Researcher: The surface this nanobody covers is a mostly helical face of a DUF1232 domain-containing protein from a Myxococcales bacterium, with a hydrophobic patch beside a run of charged side chains.

The target sequence is MALSQHASELFDSLCKDFEPVHLIHLKDEMRAQLDNFREAANEHEMLPIDLAQELHDKLNVLFRQMGTYSPEQQRLVVGAARYFVSEQDEYPDTETILGLDDDVSVFNHVVALLGRDDLRMHY

The starting nanobody is QVQLVESGGGLVQAGGSLRLSCAASGFTVEGSSAWWYRQAPGKEREWVAAIYGDDGELWYADSVKGRFTISRDNAKNTVYLQMNSLKPEDTAVYYCNVNVDITPSEDEDYWGQGTQVTVSA

Here is the predicted structure of the unmutated complex.
Amino acid sequence: MALSQHASELFDSLCKDFEPVHLIHLKDEMRAQLDNFREAANEHEMLPIDLAQELHDKLNVLFRQMGTYSPEQQRLVVGAARYFVSEQDEYPDTETILGLDDDVSVFNHVVALLGRDDLRMHY
Amino acid sequence: QVQLVESGGGLVQAGGSLRLSCAASGFTVEGSSAWWYRQAPGKEREWVAAIYGDDGELWYADSVKGRFTISRDNAKNTVYLQMNSLKPEDTAVYYCNVNVDITPSEDEDYWGQGTQVTVSA
Repeated sequence: MALSQHASELFDSLCKDFEPVHLIHLKDEMRAQLDNFREAANEHEMLPIDLAQELHDKLNVLFRQMGTYSPEQQRLVVGAARYFVSEQDEYPDTETILGLDDDVSVFNHVVALLGRDDLRMHY
Repeated sequence: QVQLVESGGGLVQAGGSLRLSCAASGFTVEGSSAWWYRQAPGKEREWVAAIYGDDGELWYADSVKGRFTISRDNAKNTVYLQMNSLKPEDTAVYYCNVNVDITPSEDEDYWGQGTQVTVSA
């Protein structure tokens, strides 16, 4: 699945080294972001809350299995998580609808690189 | 009732050893991530060691690598921190944390009350 140039550039900038304690913080941020989507869905019936839930849960699967990946692969997992929690969307003020297309595309890109096609998301 | 209870702290001379225990009741430590943290007076709490993720990968802060060992005994439902070659700068209250996934999207953190470790010169 091809990423837009903006999504690819943002994702690449997020694939950086991390300290183990940062995984705790990032897991908390992922949960907070899911809560943000839930809150926005109360205001917008068209928001794909089930998709946000699936993305969060699958990112958490990768986090629980962090020890099975190489350091470079771990940076990809962290990059996908950071992308999910990021407020740096291409259109931050477009309408009141919060989209997940780029987030799912980034996630699918990462799981393909990890050889985890079993986790690939469909939307 | 759910709780974590740390024990094994105390006063020890520099170069000595202590083994901290973190016994869980009301939930299972197997398959969960477990952490040891410490907080010295006037300082922020810092992580020390972890058993992370489903595979139980072991992580250590640089300041304790080679001196401390984290382990887990699932039969006793207990997490340990073996501390060797102790230094005065290891003086702190040590806290055990266990993070348990309740559902795919919900987790709980359990914390102990802490155990004091004092290392004298």

Modeller: Every structure and outcome here is predicted, and none is measured. Numbering is sequential along each chain, rather than by an antibody scheme. Every swap is in the binder, and each mutant is built on the current lead, initially the starting design.

Researcher: True or false: with arginine in place of both Ser105 and Asp109, in CDR3, the mutant binds less tightly than the current lead.

Modeller: True, far less tightly in the prediction. Ser105 had a hydrogen bond to the target's Gln53, while Asp109 had no stable partner. The mutant finds no reliable pose, so contacts can't tell us why.

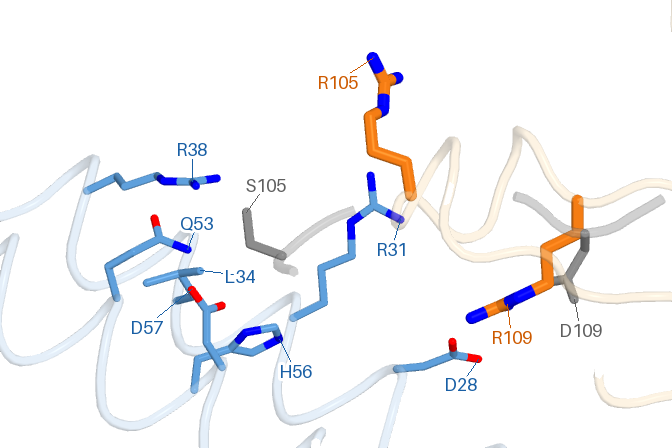
Arg105 and Arg109 overlaid on the earlier pose near target Asp28, Arg31 and Asp57, with old side chains gray, new ones orange and target residues blue. Throughout, dashed lines are the polar contacts of just the one model drawn; only those that persist from model to model count as bonds in the text.

Researcher: Does tryptophan in place of both Asp101 and Asp107, in CDR3, favour binding or disfavour it?

Modeller: It strongly disfavours predicted binding. Both aspartates form salt bridges to the target's Lys27, with Asp101 also reaching Arg64 and Asp107 reaching Arg31. Bulky neutral rings can't replace those charges, which may be why no convincing pose emerges.

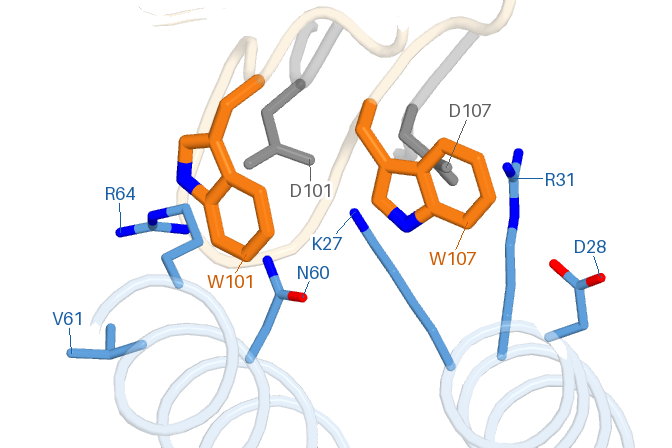
Trp101 and Trp107 overlaid on the earlier pose near target Lys27, Arg31 and Arg64.

Researcher: Suppose glutamate were in place of both Asp55, in CDR2, and Asp101. Would this be a poorer binder?

Modeller: No, it is predicted to be about as good. Position 55 goes from grazing the target to resting on its Thr68. Glu101 keeps the bridge to target Arg64 and adds a hydrogen bond to Asn60, but it and the binder's Asn99 lose their links to target Lys27. Gains and losses may cancel, and the lead stands.

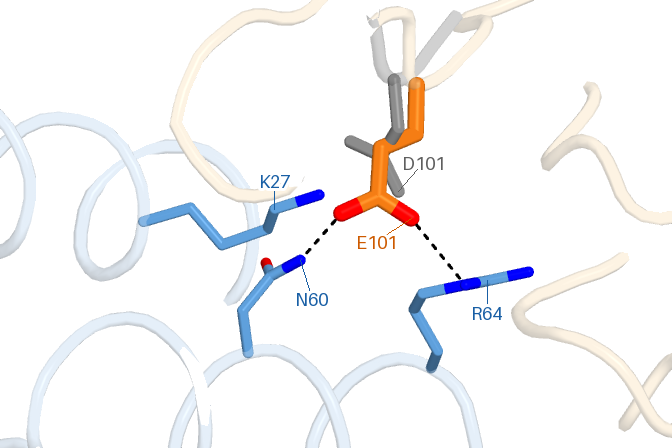
Glu101 with target Lys27, Asn60 and Arg64.

Researcher: True or false: glutamate in place of Pro104, with aspartate in place of Ser105, weakens binding.

Modeller: True, predicted binding falls sharply, with no settled pose. Pro104 lay against the target's Asp57, so two new acids here might be repelled. Losing proline could also loosen CDR3.

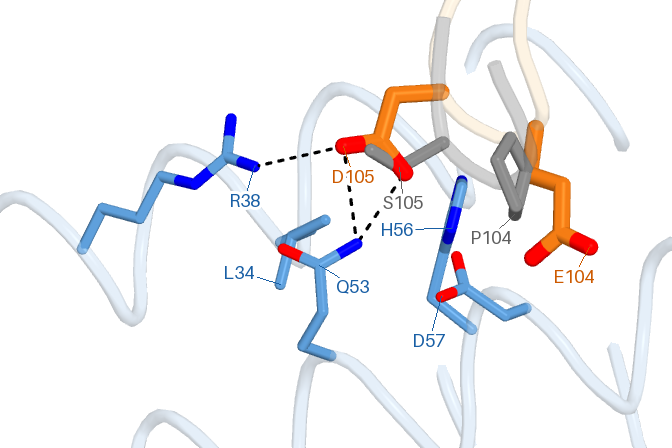
Glu104 and Asp105 near target Gln53, His56 and Asp57.

Researcher: Does threonine in place of Asp54, in CDR2, with asparagine in place of Asp107, help or hurt?

Modeller: It hurts predicted binding badly, leaving no dependable pose. Asp54 held the target's Arg64 through a salt bridge and a backbone hydrogen bond, while Asp107 bridged Lys27 and Arg31. Polarity without charge seems insufficient, though the two losses can't be separated.

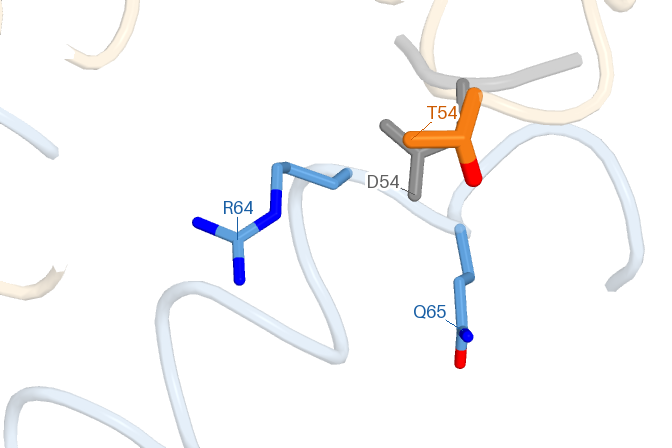
Thr54 beside target Arg64 and Gln65.

Researcher: Suppose phenylalanine were in place of Asp54 and tryptophan in place of Glu57, both in CDR2. Would binding suffer?

Modeller: Yes, it is predicted to be poorer, and the pose is uncertain. Phenylalanine can't form the salt bridge to target Arg64, and tryptophan removes the carboxylate that hydrogen-bonded to the backbone of target Gly67. Aromatic bulk apparently doesn't compensate.

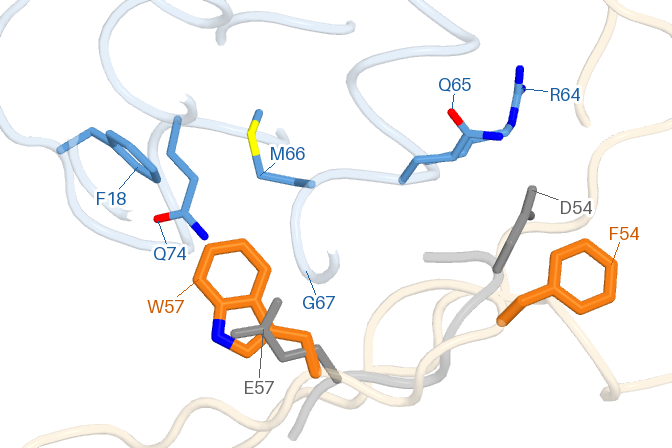
Phe54 and Trp57 near target Arg64, Gly67 and Gln74.

Researcher: True or false: tyrosine in place of Gly53 and isoleucine in place of Trp59, in CDR2, make binding less tight.

Modeller: True, much less tight as modelled, with no trustworthy pose. Gly53 only brushed the target's Arg64, while Trp59 covered its Pro20 and Leu23. Tyrosine may crowd the loop, or isoleucine may cover too little of that hydrophobic patch.

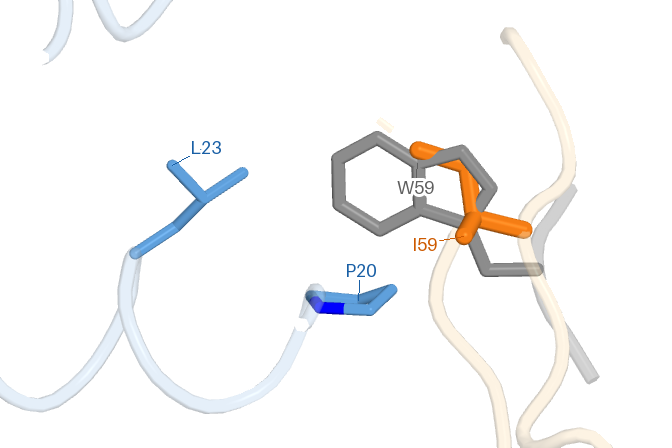
Ile59 with target Pro20 and Leu23.

Researcher: Does isoleucine in place of Ser105, alone, favour binding or disfavour it?

Modeller: It heavily disfavours predicted binding, and no clear pose forms. The hydroxyl that bonded to target Gln53 is gone, and a branched, greasy side chain probably suits this polar neighbourhood poorly.

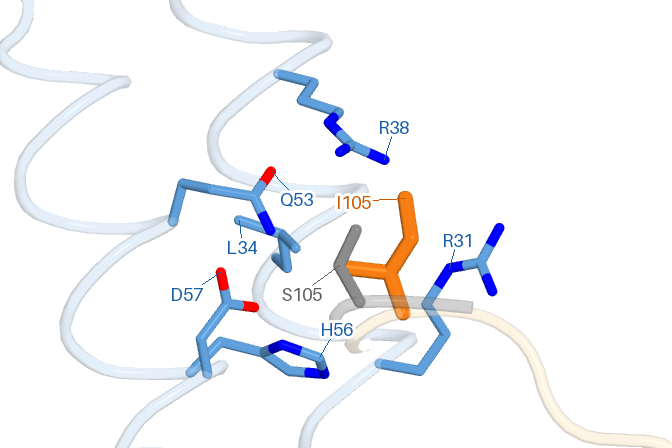
Ile105 near target Gln53, His56 and Asp57.

Researcher: Suppose glutamate were in place of Asp101 and arginine in place of Ser105. Would this be a poorer binder?

Modeller: No, a better one in the prediction, and it becomes the current lead. Glu101 keeps both bridges, to target Lys27 and Arg64, and reaches Asn60, although the binder's Asn99 loses its hydrogen bond. Arg105 trades serine's hydrogen bond for a salt bridge to target Asp57, a backbone hydrogen bond to Arg31 and packing against Leu34, Gln53 and His56. That seems to outweigh the like charge of target Arg38 nearby. The credit belongs to the pair, since neither swap appears alone.

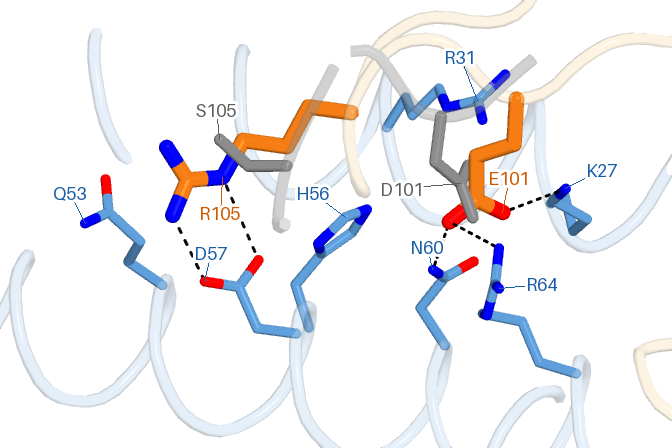
Glu101 and Arg105 with target Lys27, Asp57, Asn60 and Arg64.

Researcher: True or false: proline in place of Asp55, with serine in place of Thr103 in CDR3, weakens binding.

Modeller: True, it is predicted to weaken. Pro55 touches target Thr68 but lacks the backbone hydrogen bond Asp55 makes to it in the current lead. Ser103 loses a faint contact with target Arg31. The binder's Asp54 also loses its bridge to Arg64, and Trp59 shifts from target Leu23 to Phe18, so proline may be distorting CDR2.

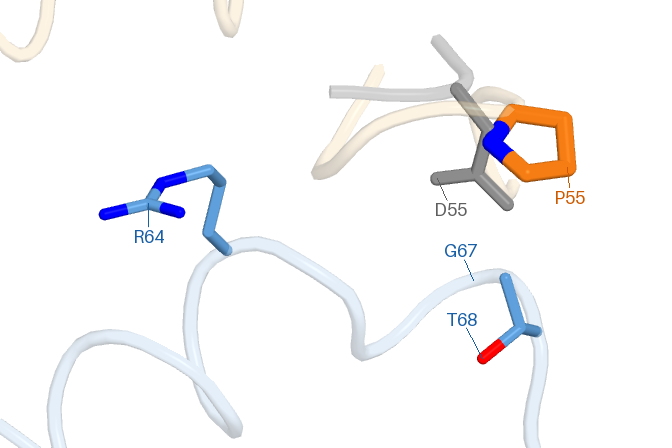
Pro55 near target Arg64, Gly67 and Thr68.

Researcher: Does arginine in place of Asp109 favour binding or disfavour it on the current lead?

Modeller: It favours predicted binding and is carried forward. Aspartate had no lasting contact, whereas arginine bridges to the target's Asp28, despite lying near its Arg31. This mutant differs from the first only by Glu101, so the two arginines appear to depend on that background.

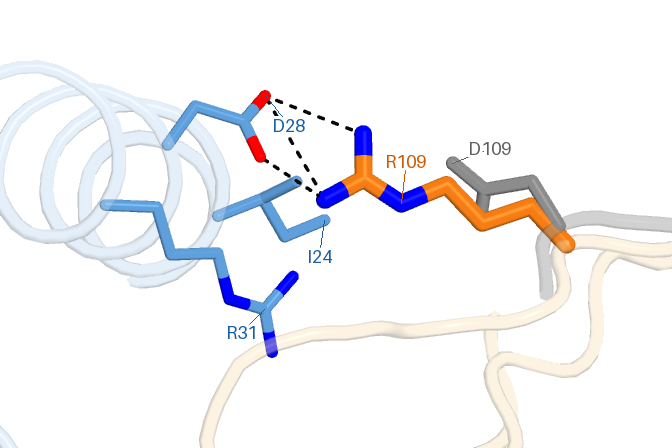
Arg109 with target Ile24, Asp28 and Arg31.

Researcher: Suppose histidine were in place of Asp55. Would this be a poorer binder?

Modeller: No, about as good by prediction, so the lead is unchanged. Either side chain rests against target Thr68, suggesting that this position doesn't need a negative charge.

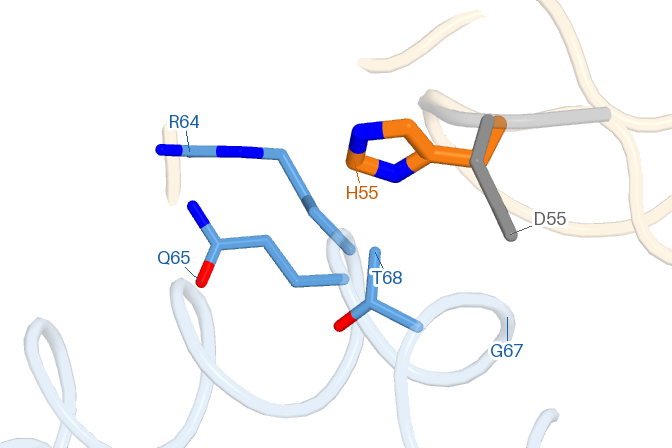
His55 near target Gly67 and Thr68.

Researcher: True or false: leucine in place of Glu57, with histidine in place of Asp107, binds less tightly.

Modeller: True, the predicted loss is large and the pose unresolved. Glu57 lay against target Gly67, and Asp107 bridged Lys27 and Arg31. Every mutant lacking Asp107 fares badly, which points to its charge, though each carries a second swap.

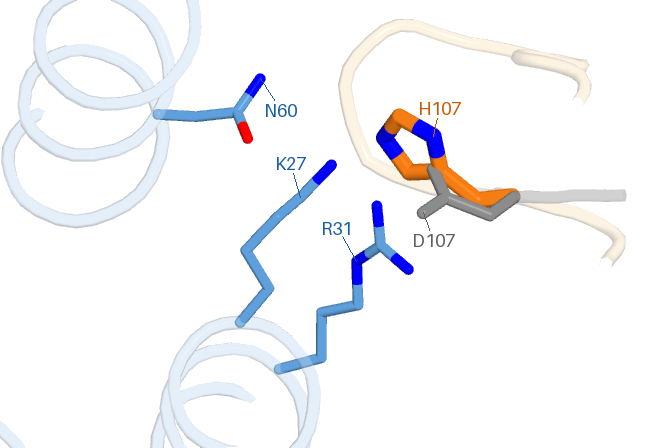
His107 overlaid on the earlier pose near target Lys27, Arg31 and Asn60.

Researcher: Does phenylalanine in place of Trp35, in CDR1, with histidine in place of Asp55, help or hurt?

Modeller: It helps predicted binding, and both swaps join the current lead. Phe35 keeps tryptophan's contacts with target Pro20 and Ile24 but gives up Val21, while position 55 stays on Thr68. The binder's Trp47 gains a hydrogen bond to target Glu19 and Ala50 meets Pro20, although Trp59 leaves Leu23 and Met66. Since His55 alone changed little, the smaller ring is the likely cause, perhaps letting its neighbours settle closer.

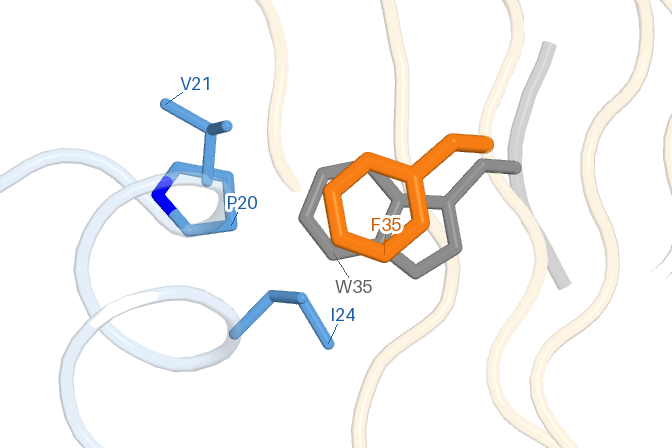
Phe35 with target Pro20, Val21 and Ile24.

Researcher: Suppose tryptophan were in place of Asp54 and lysine in place of Arg105. Would binding suffer?

Modeller: Yes, severely in the prediction. Trp54 loses all hold on target Arg64. Lys105 keeps contact with target Arg31 and His56, but not Leu34, Gln53 or the Asp57 bridge, so positive charge alone may not replace arginine's reach. The binder's Glu101 and Pro104 lose hydrogen bonds too, and a new one from Tyr52 to the backbone of target Phe63 seems not to compensate.

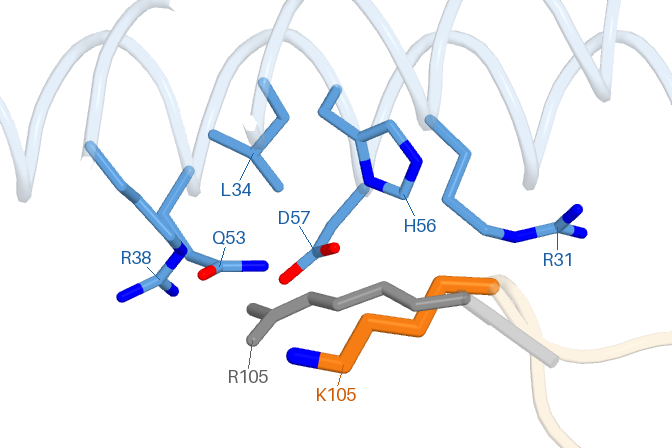
Lys105 near target Arg31, His56 and Asp57.

Researcher: True or false: arginine in place of both Gly53 and Glu101 weakens binding.

Modeller: True, predicted binding is far weaker, with no credible pose. Glu101 bridged target Lys27 and Arg64, and Gly53 skimmed Arg64. Both arginines would face positive charge, so repulsion is plausible.

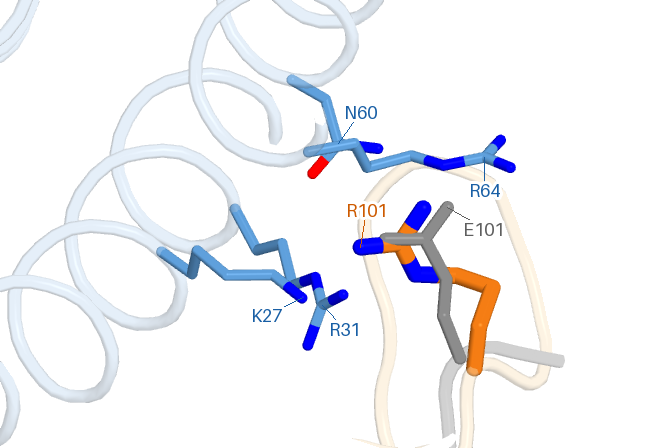
Arg101 overlaid on the earlier pose near target Lys27, Asn60 and Arg64.

Researcher: Which design is best overall, and what does this target want?

Modeller: The lead carrying Phe35, His55, Glu101, Arg105 and Arg109 is predicted to bind far better than the start, with a confidently modelled interface.

Its sequence is QVQLVESGGGLVQAGGSLRLSCAASGFTVEGSSAFWYRQAPGKEREWVAAIYGDHGELWYADSVKGRFTISRDNAKNTVYLQMNSLKPEDTAVYYCNVNVEITPREDERYWGQGTQVTVSA

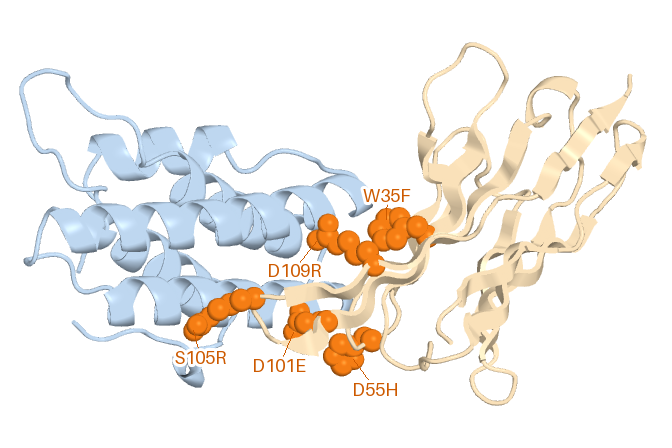
The whole final complex, with the target pale blue, the binder pale orange and side chains that differ from the start as orange spheres.

The predictions favour acids at binder positions 54, 101 and 107, facing the target's basic Lys27, Arg31 and Arg64. With glutamate at 101, they favour arginines at 105 and 109, reaching target Asp57 and Asp28. The binder's aromatic Phe35, Trp47, Tyr52 and Trp59 cover the hydrophobic patch around target Pro20, Val21, Leu23 and Ile24, with the smaller ring preferred at 35. Position 55 accepts aspartate or histidine.

They argue against isoleucine at 105. With less certainty, because these swaps come in pairs, they also disfavour neutralising or reversing the central acids, bulk at 53, proline at 55, acids at 104 and 105, lysine at 105, and hydrophobic replacements for Glu57.